A tyrosine sits on one helix of this target, with a leucine-rich patch to one side and a run of acidic residues to the other. The protein is an XRE-family helix-turn-helix transcriptional regulator from Xanthomonadales, and the binder is a nanobody. Every structure and outcome here is a computed prediction, not an experimental measurement.

Target sequence: MDPSVASPRVNQYERGKHTPDSSTLGKLGQVLNVPIAYFYAEDEDLALVIVAFHRSSAAARRRLIATLPKI

Starting nanobody: EVQLQASGGGLVQAGGSLRLSCAASGSVRNIYAMAWYRQSPGKERELVAKSLRKIIEYADSVKGRFTISNDAAKNTVDLQMNSLKPEDTAVYYCNAYDASYRGGSSYVVEVWGQGTQVTVSS

The two are predicted to dock like this:
Amino acid sequence: MDPSVASPRVNQYERGKHTPDSSTLGKLGQVLNVPIAYFYAEDEDLALVIVAFHRSSAAARRRLIATLPKI
Amino acid sequence: EVQLQASGGGLVQAGGSLRLSCAASGSVRNIYAMAWYRQSPGKERELVAKSLRKIIEYADSVKGRFTISNDAAKNTVDLQMNSLKPEDTAVYYCNAYDASYRGGSSYVVEVWGQGTQVTVSS
């Protein structure tokens, strides 16, 4: 990275190119109360669903699963 | 290294509003979350609001009155504080979780900004 080009656009580009190892993502997940799958979900709606499910009670999870299409 | 600068504090009467801003600068790379905390004298620092992509969390004491928002163009996260009460009086700190690389390994970095004083008078 060129120090003379320190701008938000350059940092956003690099942010999309680097993924920490699974140990680091595990620690981030514990601190942020998100499962590791959240970090790999590029779709914003999928990321939201992953976290919502993770934080839901067992009963709420069962209700959600019951509504999913058969695969 | 990422640095955070909090600003926008001040003195305001109860019922009033303030807007705090947290600006990120330096080697901004993979910020995974940004948050506002506050600390009143003699008390522990407490979470006020946290933003992770579209996931926003508020402390119960501020729900409906405070709104956290991001401005990617300015690399800032703001906290709009409405209907302020004397118990909102505190030093407000912004915080960010990032990940960095050193020696071929990655690690979690927690960064704190300097505080900005908010004082709400009766």

Nanobody positions are numbered sequentially along the chain. Each design is compared with the parent, the best design up to that point.

## Design 1

The substitutions are N to R at position 30 (CDR1) and R to V at position 53 (CDR2). N30 grazes target E14. R53 packs against target Y38, forms a salt bridge with E44 and hydrogen-bonds to the backbone of Y38 and A41.

Predicted affinity is compromised, so the parent stays. R30 finds no steady partner, V53 only brushes Y38, and binder K54 loses its salt bridge to target D45. Valine probably lacks the reach and charge for this acidic edge.

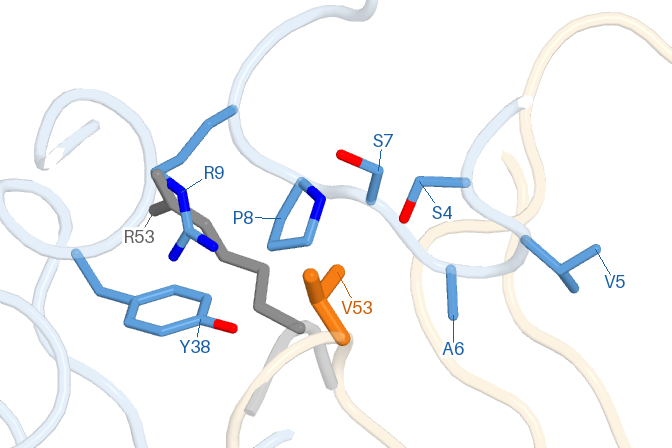
R to V at position 53 near target Y38 and R9, with the old side chain gray, the new one orange and target residues blue. These views use one predicted model apiece and draw its polar contacts as dashes; only those that persist from model to model count as bonds in the text.

## Design 2

Next come R to L at position 53 and V to Y at position 108 (CDR3), where valine rests on target K27 and L28.

The modelled verdict is neutral, and the parent is kept. L53 gives up arginine's polar bonds, but Y108 adds target T24, and binder K54 reaches A41 and A47 while losing D45. Gains may offset losses.

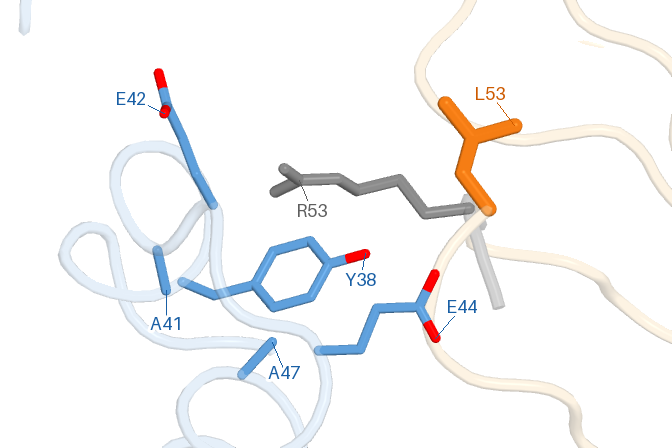
R to L at position 53, with target Y38, A41 and E44.

## Design 3

This design has A to P at position 99 and V to L at position 108. In the parent, these CDR3 residues touch target P20 and the K27/L28 pair, respectively.

Predicted affinity goes down, and both are dropped. No reliable pose emerges, so contacts cannot explain the loss, though proline could restrict the loop.

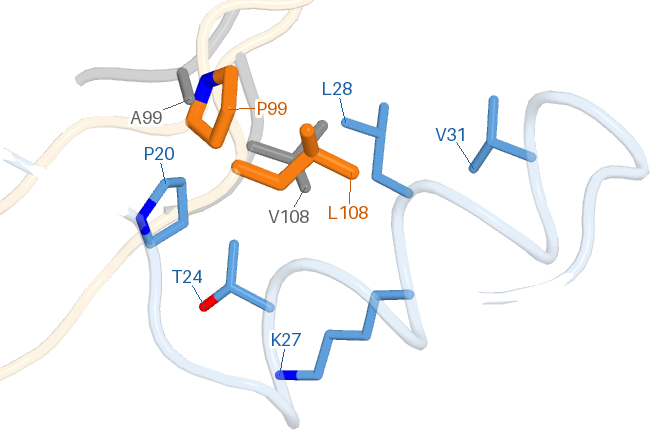
A to P at position 99 and V to L at position 108, with target P20, K27 and L28.

## Design 4

Here we have R to S at position 29 and Y to T at position 101. R29 skims target R15, while Y101 lies against H18.

My read of the prediction is a probable gain, and this becomes the parent. S29 makes no lasting contact. T101 hydrogen-bonds to the backbone of target H18 and T19, and neighbouring S100 also bonds to H18's backbone. A smaller residue may let CDR3 approach more closely, although either substitution could contribute.

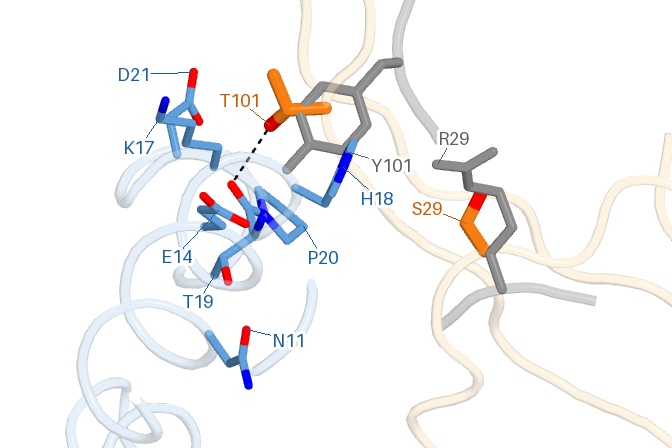
Y to T at position 101 and R to S at position 29, with target E14, H18 and T19.

## Design 5

CDR2 receives L to I at position 52 and R to K at position 53. L52 packs on target L32, and R53 now bonds to the backbone of E42 as well as Y38 and A41.

Computed affinity is compromised, and the parent stands. I52 keeps L32 and adds a hydrogen bond to Y38, but K53 retains only packing on Y38. Charge alone seems unable to replace arginine's branched hydrogen-bonding group.

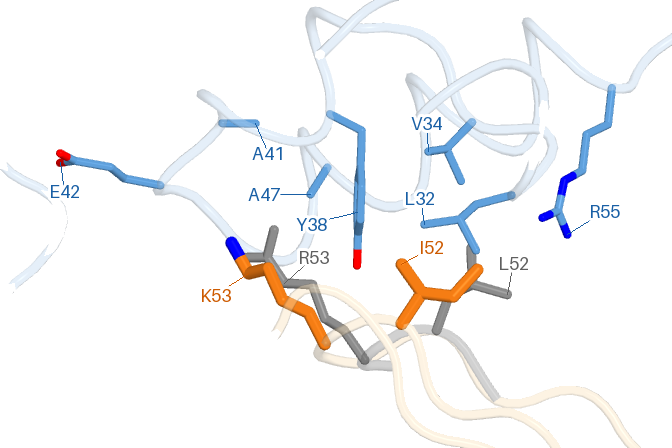
L to I at position 52 and R to K at position 53, with target L32, Y38 and A41.

## Design 6

R to K at position 53 is now paired with T to V at position 101. R53 holds the target's Y38-to-E44 stretch, and T101 the H18/T19 backbone.

The modelled verdict is a loss, so neither is retained. K53 keeps its packing and the A41 bond but forms no salt bridge. V101, lacking a hydroxyl, merely packs on H18. Weaker polar contacts at both sites plausibly matter.

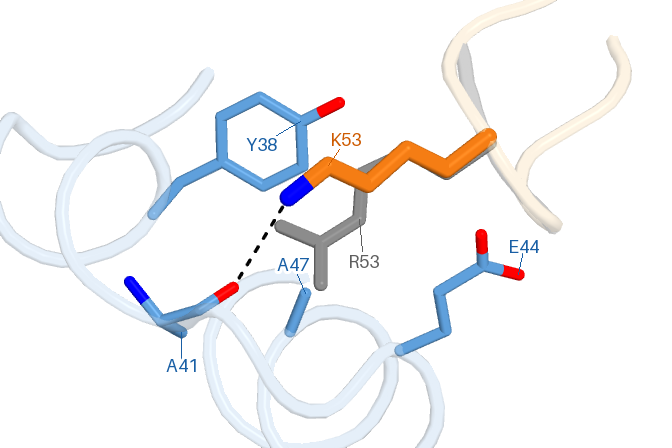
R to K at position 53, with target Y38, A41 and E44 and the old binder overlaid on the new pose.

## Design 7

The substitutions are Y to K at position 32 (CDR1) and R to E at position 53. Y32 covers target L28 and F39, while R53 pairs with E44.

Predicted affinity falls sharply, leaving the parent in place. There is no dependable pose to inspect. Burying lysine among hydrophobic residues and facing one acid with another are both likely to be costly.

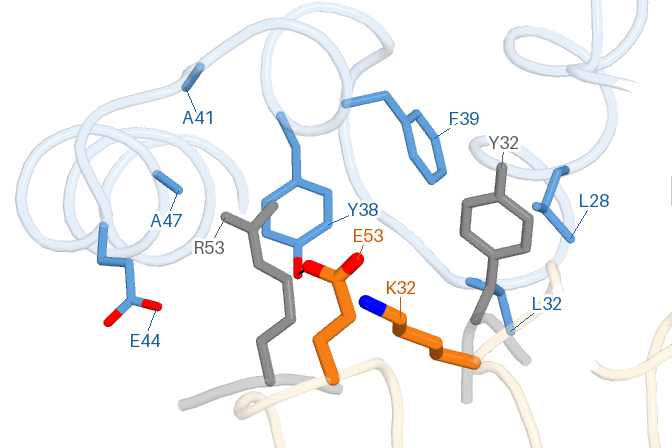
Y to K at position 32 and R to E at position 53, with target L28, F39 and E44.

## Design 8

This design combines Y to S at position 32 with S to R at position 106. Y32 packs on target L28 and F39, and S106 nestles against P20, D21 and T24, hydrogen-bonding to D21.

I read the prediction as a large loss, and the parent stays. The nanobody docks differently, with S32 at target Y38 and R106 at Y40 and E42. The original fit probably depends on a ring at 32, a small residue at 106, or both.

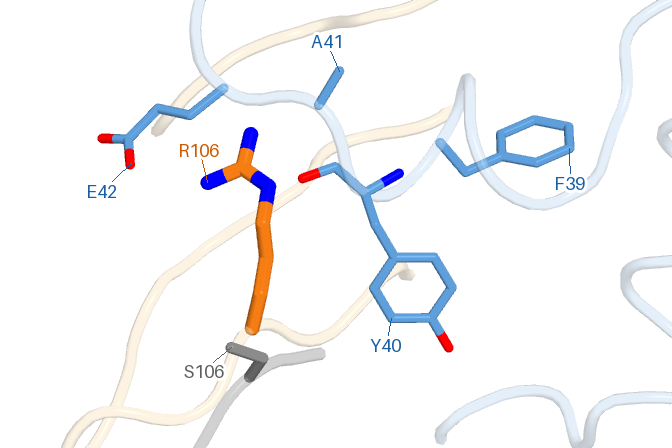
S to R at position 106, with target Y40 and E42 and the old binder overlaid on the new pose.

## Design 9

Two side chains shorten: L to V at position 52 and E to D at position 57. L52 touches target L32, and E57 forms a salt bridge with R55.

Predicted affinity is compromised, and both are discarded. Those contacts survive and V52 adds Y38, but binder K54 loses target D45. Shorter side chains may pull CDR2 out of position.

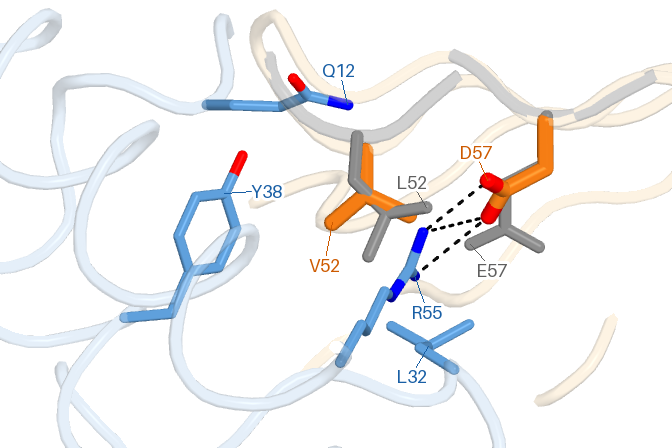
L to V at position 52 and E to D at position 57, with target L32, Y38 and R55 and the old binder overlaid on the new pose.

## Design 10

Next are Y to I at position 32 and Y to Q at position 97. Together these tyrosines cover target L28, V31, L32 and F39.

The computed verdict is a heavy loss, so the parent remains. The model settles on no trustworthy pose. Removing both rings likely leaves the hydrophobic patch poorly covered.

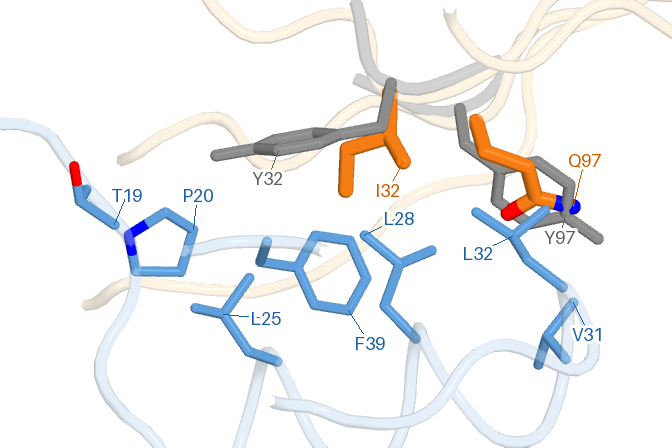
Y to I at position 32 and Y to Q at position 97, overlaid on the parent's pose, with target L28, V31, L32 and F39.

## Design 11

Here CDR2 takes R to D at position 53 and I to V at position 55. R53 pairs with target E44, and I55 packs on Y38 and V51.

Predicted affinity drops steeply, and the parent is kept. V55 preserves its contacts, but D53 turns to target R9, and the binder's bonds to D45 and H18 disappear. Charge reversal beside E44 is the likelier culprit.

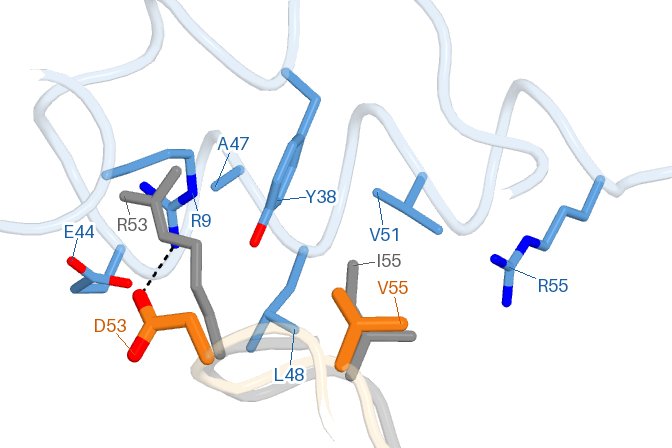
R to D at position 53 and I to V at position 55, with target R9, Y38, E44 and V51.

## Design 12

CDR3 receives S to G at position 100 and V to I at position 108. S100 bonds to the backbone of target H18, and V108 now rests on T24.

My read is a predicted gain, making this the parent. G100 only grazes H18 and P20, while I108 spans T24, K27 and L28. The binder's framework also picks up target P8, V10 and N11. Fuller packing and a more flexible loop could each help.

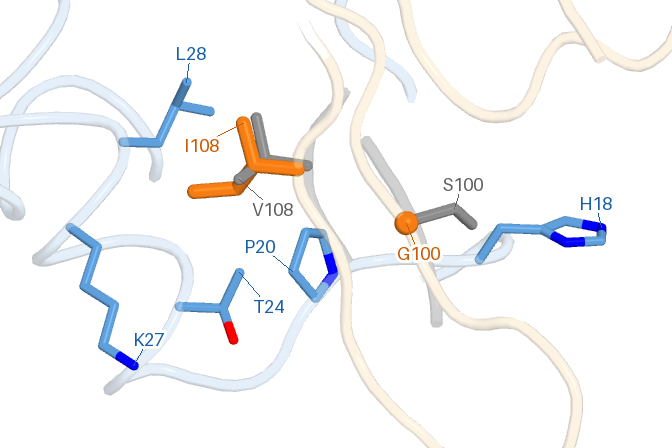
S to G at position 100 and V to I at position 108, with target H18, T24, K27 and L28 and the old binder overlaid on the new pose.

## Design 13

The substitutions are I to V at position 55 and A to G at position 99. I55 contacts target Y38 and V51, while A99 brushes H18, P20 and L28.

Predicted affinity is improved, and both carry into the new parent. V55 keeps V51, and G99 touches little. Elsewhere, binder Y32 gains target L25, K54 gains L48 and T101 bonds to K17's backbone, while the V10 and N11 contacts go. Less bulk may let the loops settle better.

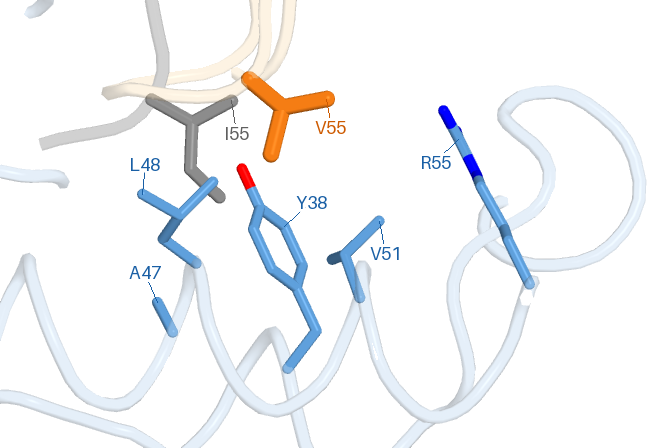
I to V at position 55, with target Y38 and V51.

## Design 14

This design has R to Y at position 53 and G to S at position 100. R53 engages target Y38, A41 and E44, and G100 skims H18 and P20.

The modelled verdict is a large loss, so the parent stays. Y53 hardly reaches Y38. S100 bonds to H18's backbone, but binder N30 and T101 lose their bonds to H18 and K17. Both ends of the interface appear to suffer.

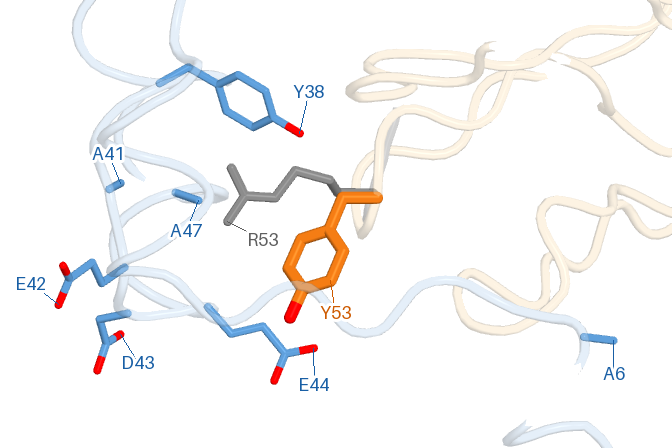
R to Y at position 53, with target Y38, A41 and E44.

## Design 15

Next come L to F at position 52, which packs on target L32, and G to D at position 99, which lies lightly against H18 and P20.

Predicted affinity goes far down, and neither is kept. Without a credible pose, crowding by the ring or the acid is only a guess.

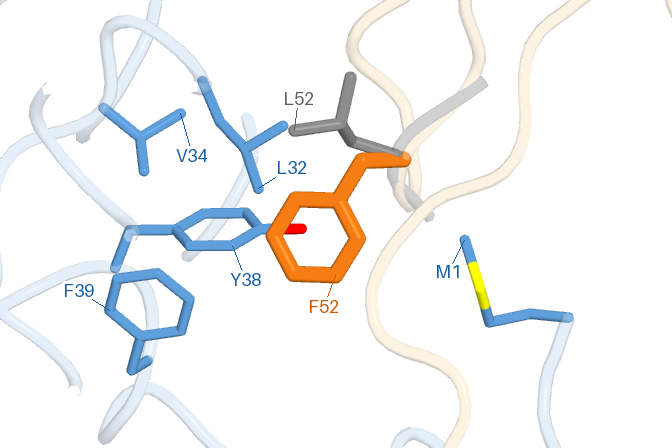
L to F at position 52, overlaid on the parent's pose, with target L32, Y38 and F39.

## Design 16

Two starting residues return: S to R at position 29 and G to S at position 100. S29 has no stable contact, and G100 grazes target H18 and P20.

I read the prediction as a probable loss, and the parent stands. R29 finds no steady partner. S100 again bonds to H18 while binder T101 loses K17, suggesting that serine trades away a more useful loop arrangement.

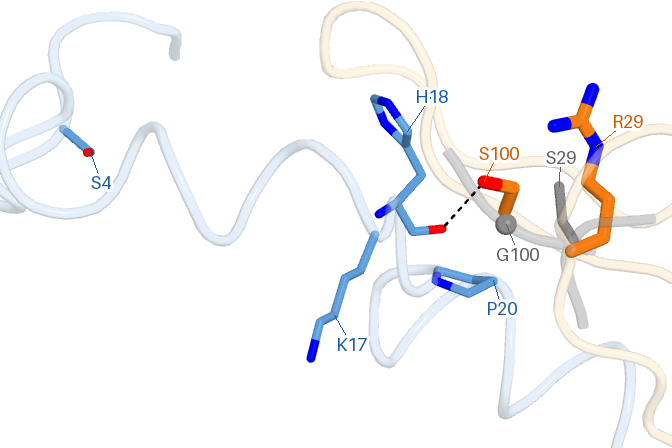
G to S at position 100 and S to R at position 29, with target K17, H18 and P20.

## Design 17

The substitutions are Y to F at position 32 and Y to D at position 107. Y32 covers target L25, L28 and F39, while Y107 brushes P20 and T24.

Predicted affinity is badly compromised, and both are dropped. F32 extends its packing to Y13 and P20, but D107 makes no steady contact, and the binder's bonds to the K17, H18 and D21 backbone vanish. Y107 may support CDR3's shape, though the two effects cannot be separated.

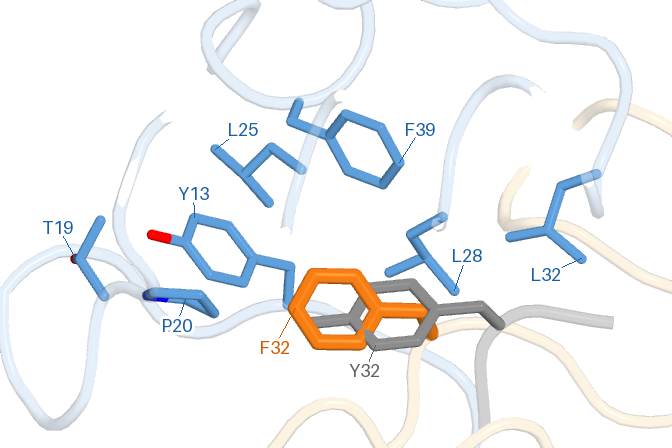
Y to F at position 32, with target Y13, P20, L25, L28 and F39.

## What the target wants

Design 13 is the best overall, with a confidently modelled interface and predicted binding far better than the start's. It carries S29, V55, G99, G100, T101 and I108.

Final nanobody: EVQLQASGGGLVQAGGSLRLSCAASGSVSNIYAMAWYRQSPGKERELVAKSLRKVIEYADSVKGRFTISNDAAKNTVDLQMNSLKPEDTAVYYCNAYDGGTRGGSSYIVEVWGQGTQVTVSS

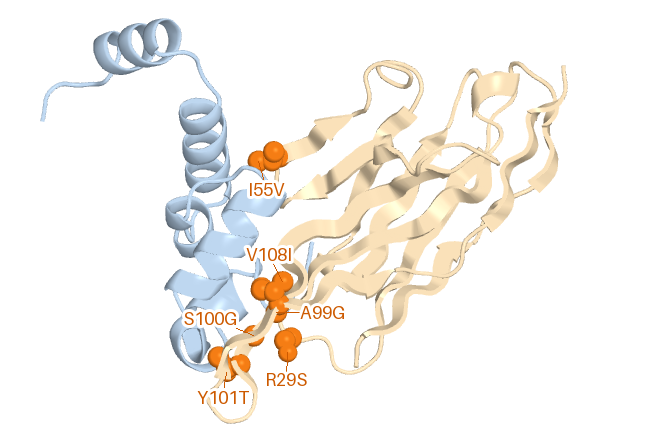
The final complex, with the target pale blue, the binder pale orange and side chains that differ from the start as orange spheres.

The predictions favor hydrophobic cover for target L25, L28, V31, L32 and F39, supplied by binder Y32, A33, L52, Y97 and I108. At the acidic edge they favor arginine at 53, which pairs with target E44 and bonds to the Y38 and A41 backbone. Binder K54 meets D45, V55 packs on V51 and E57 pairs with R55.

Along target K17 to T24, they favor small binder residues: glycines at 99 and 100, and hydrogen-bonding threonine and serine at 101 and 106.

They argue against acids at 53, removing the tyrosines at 32 and 97, and crowding the glycines. Even conservative replacements at 52 and 53 generally fare worse, with leucine at 53 breaking even only alongside tyrosine at 108. Because every design changes two positions, each individual preference remains an inference.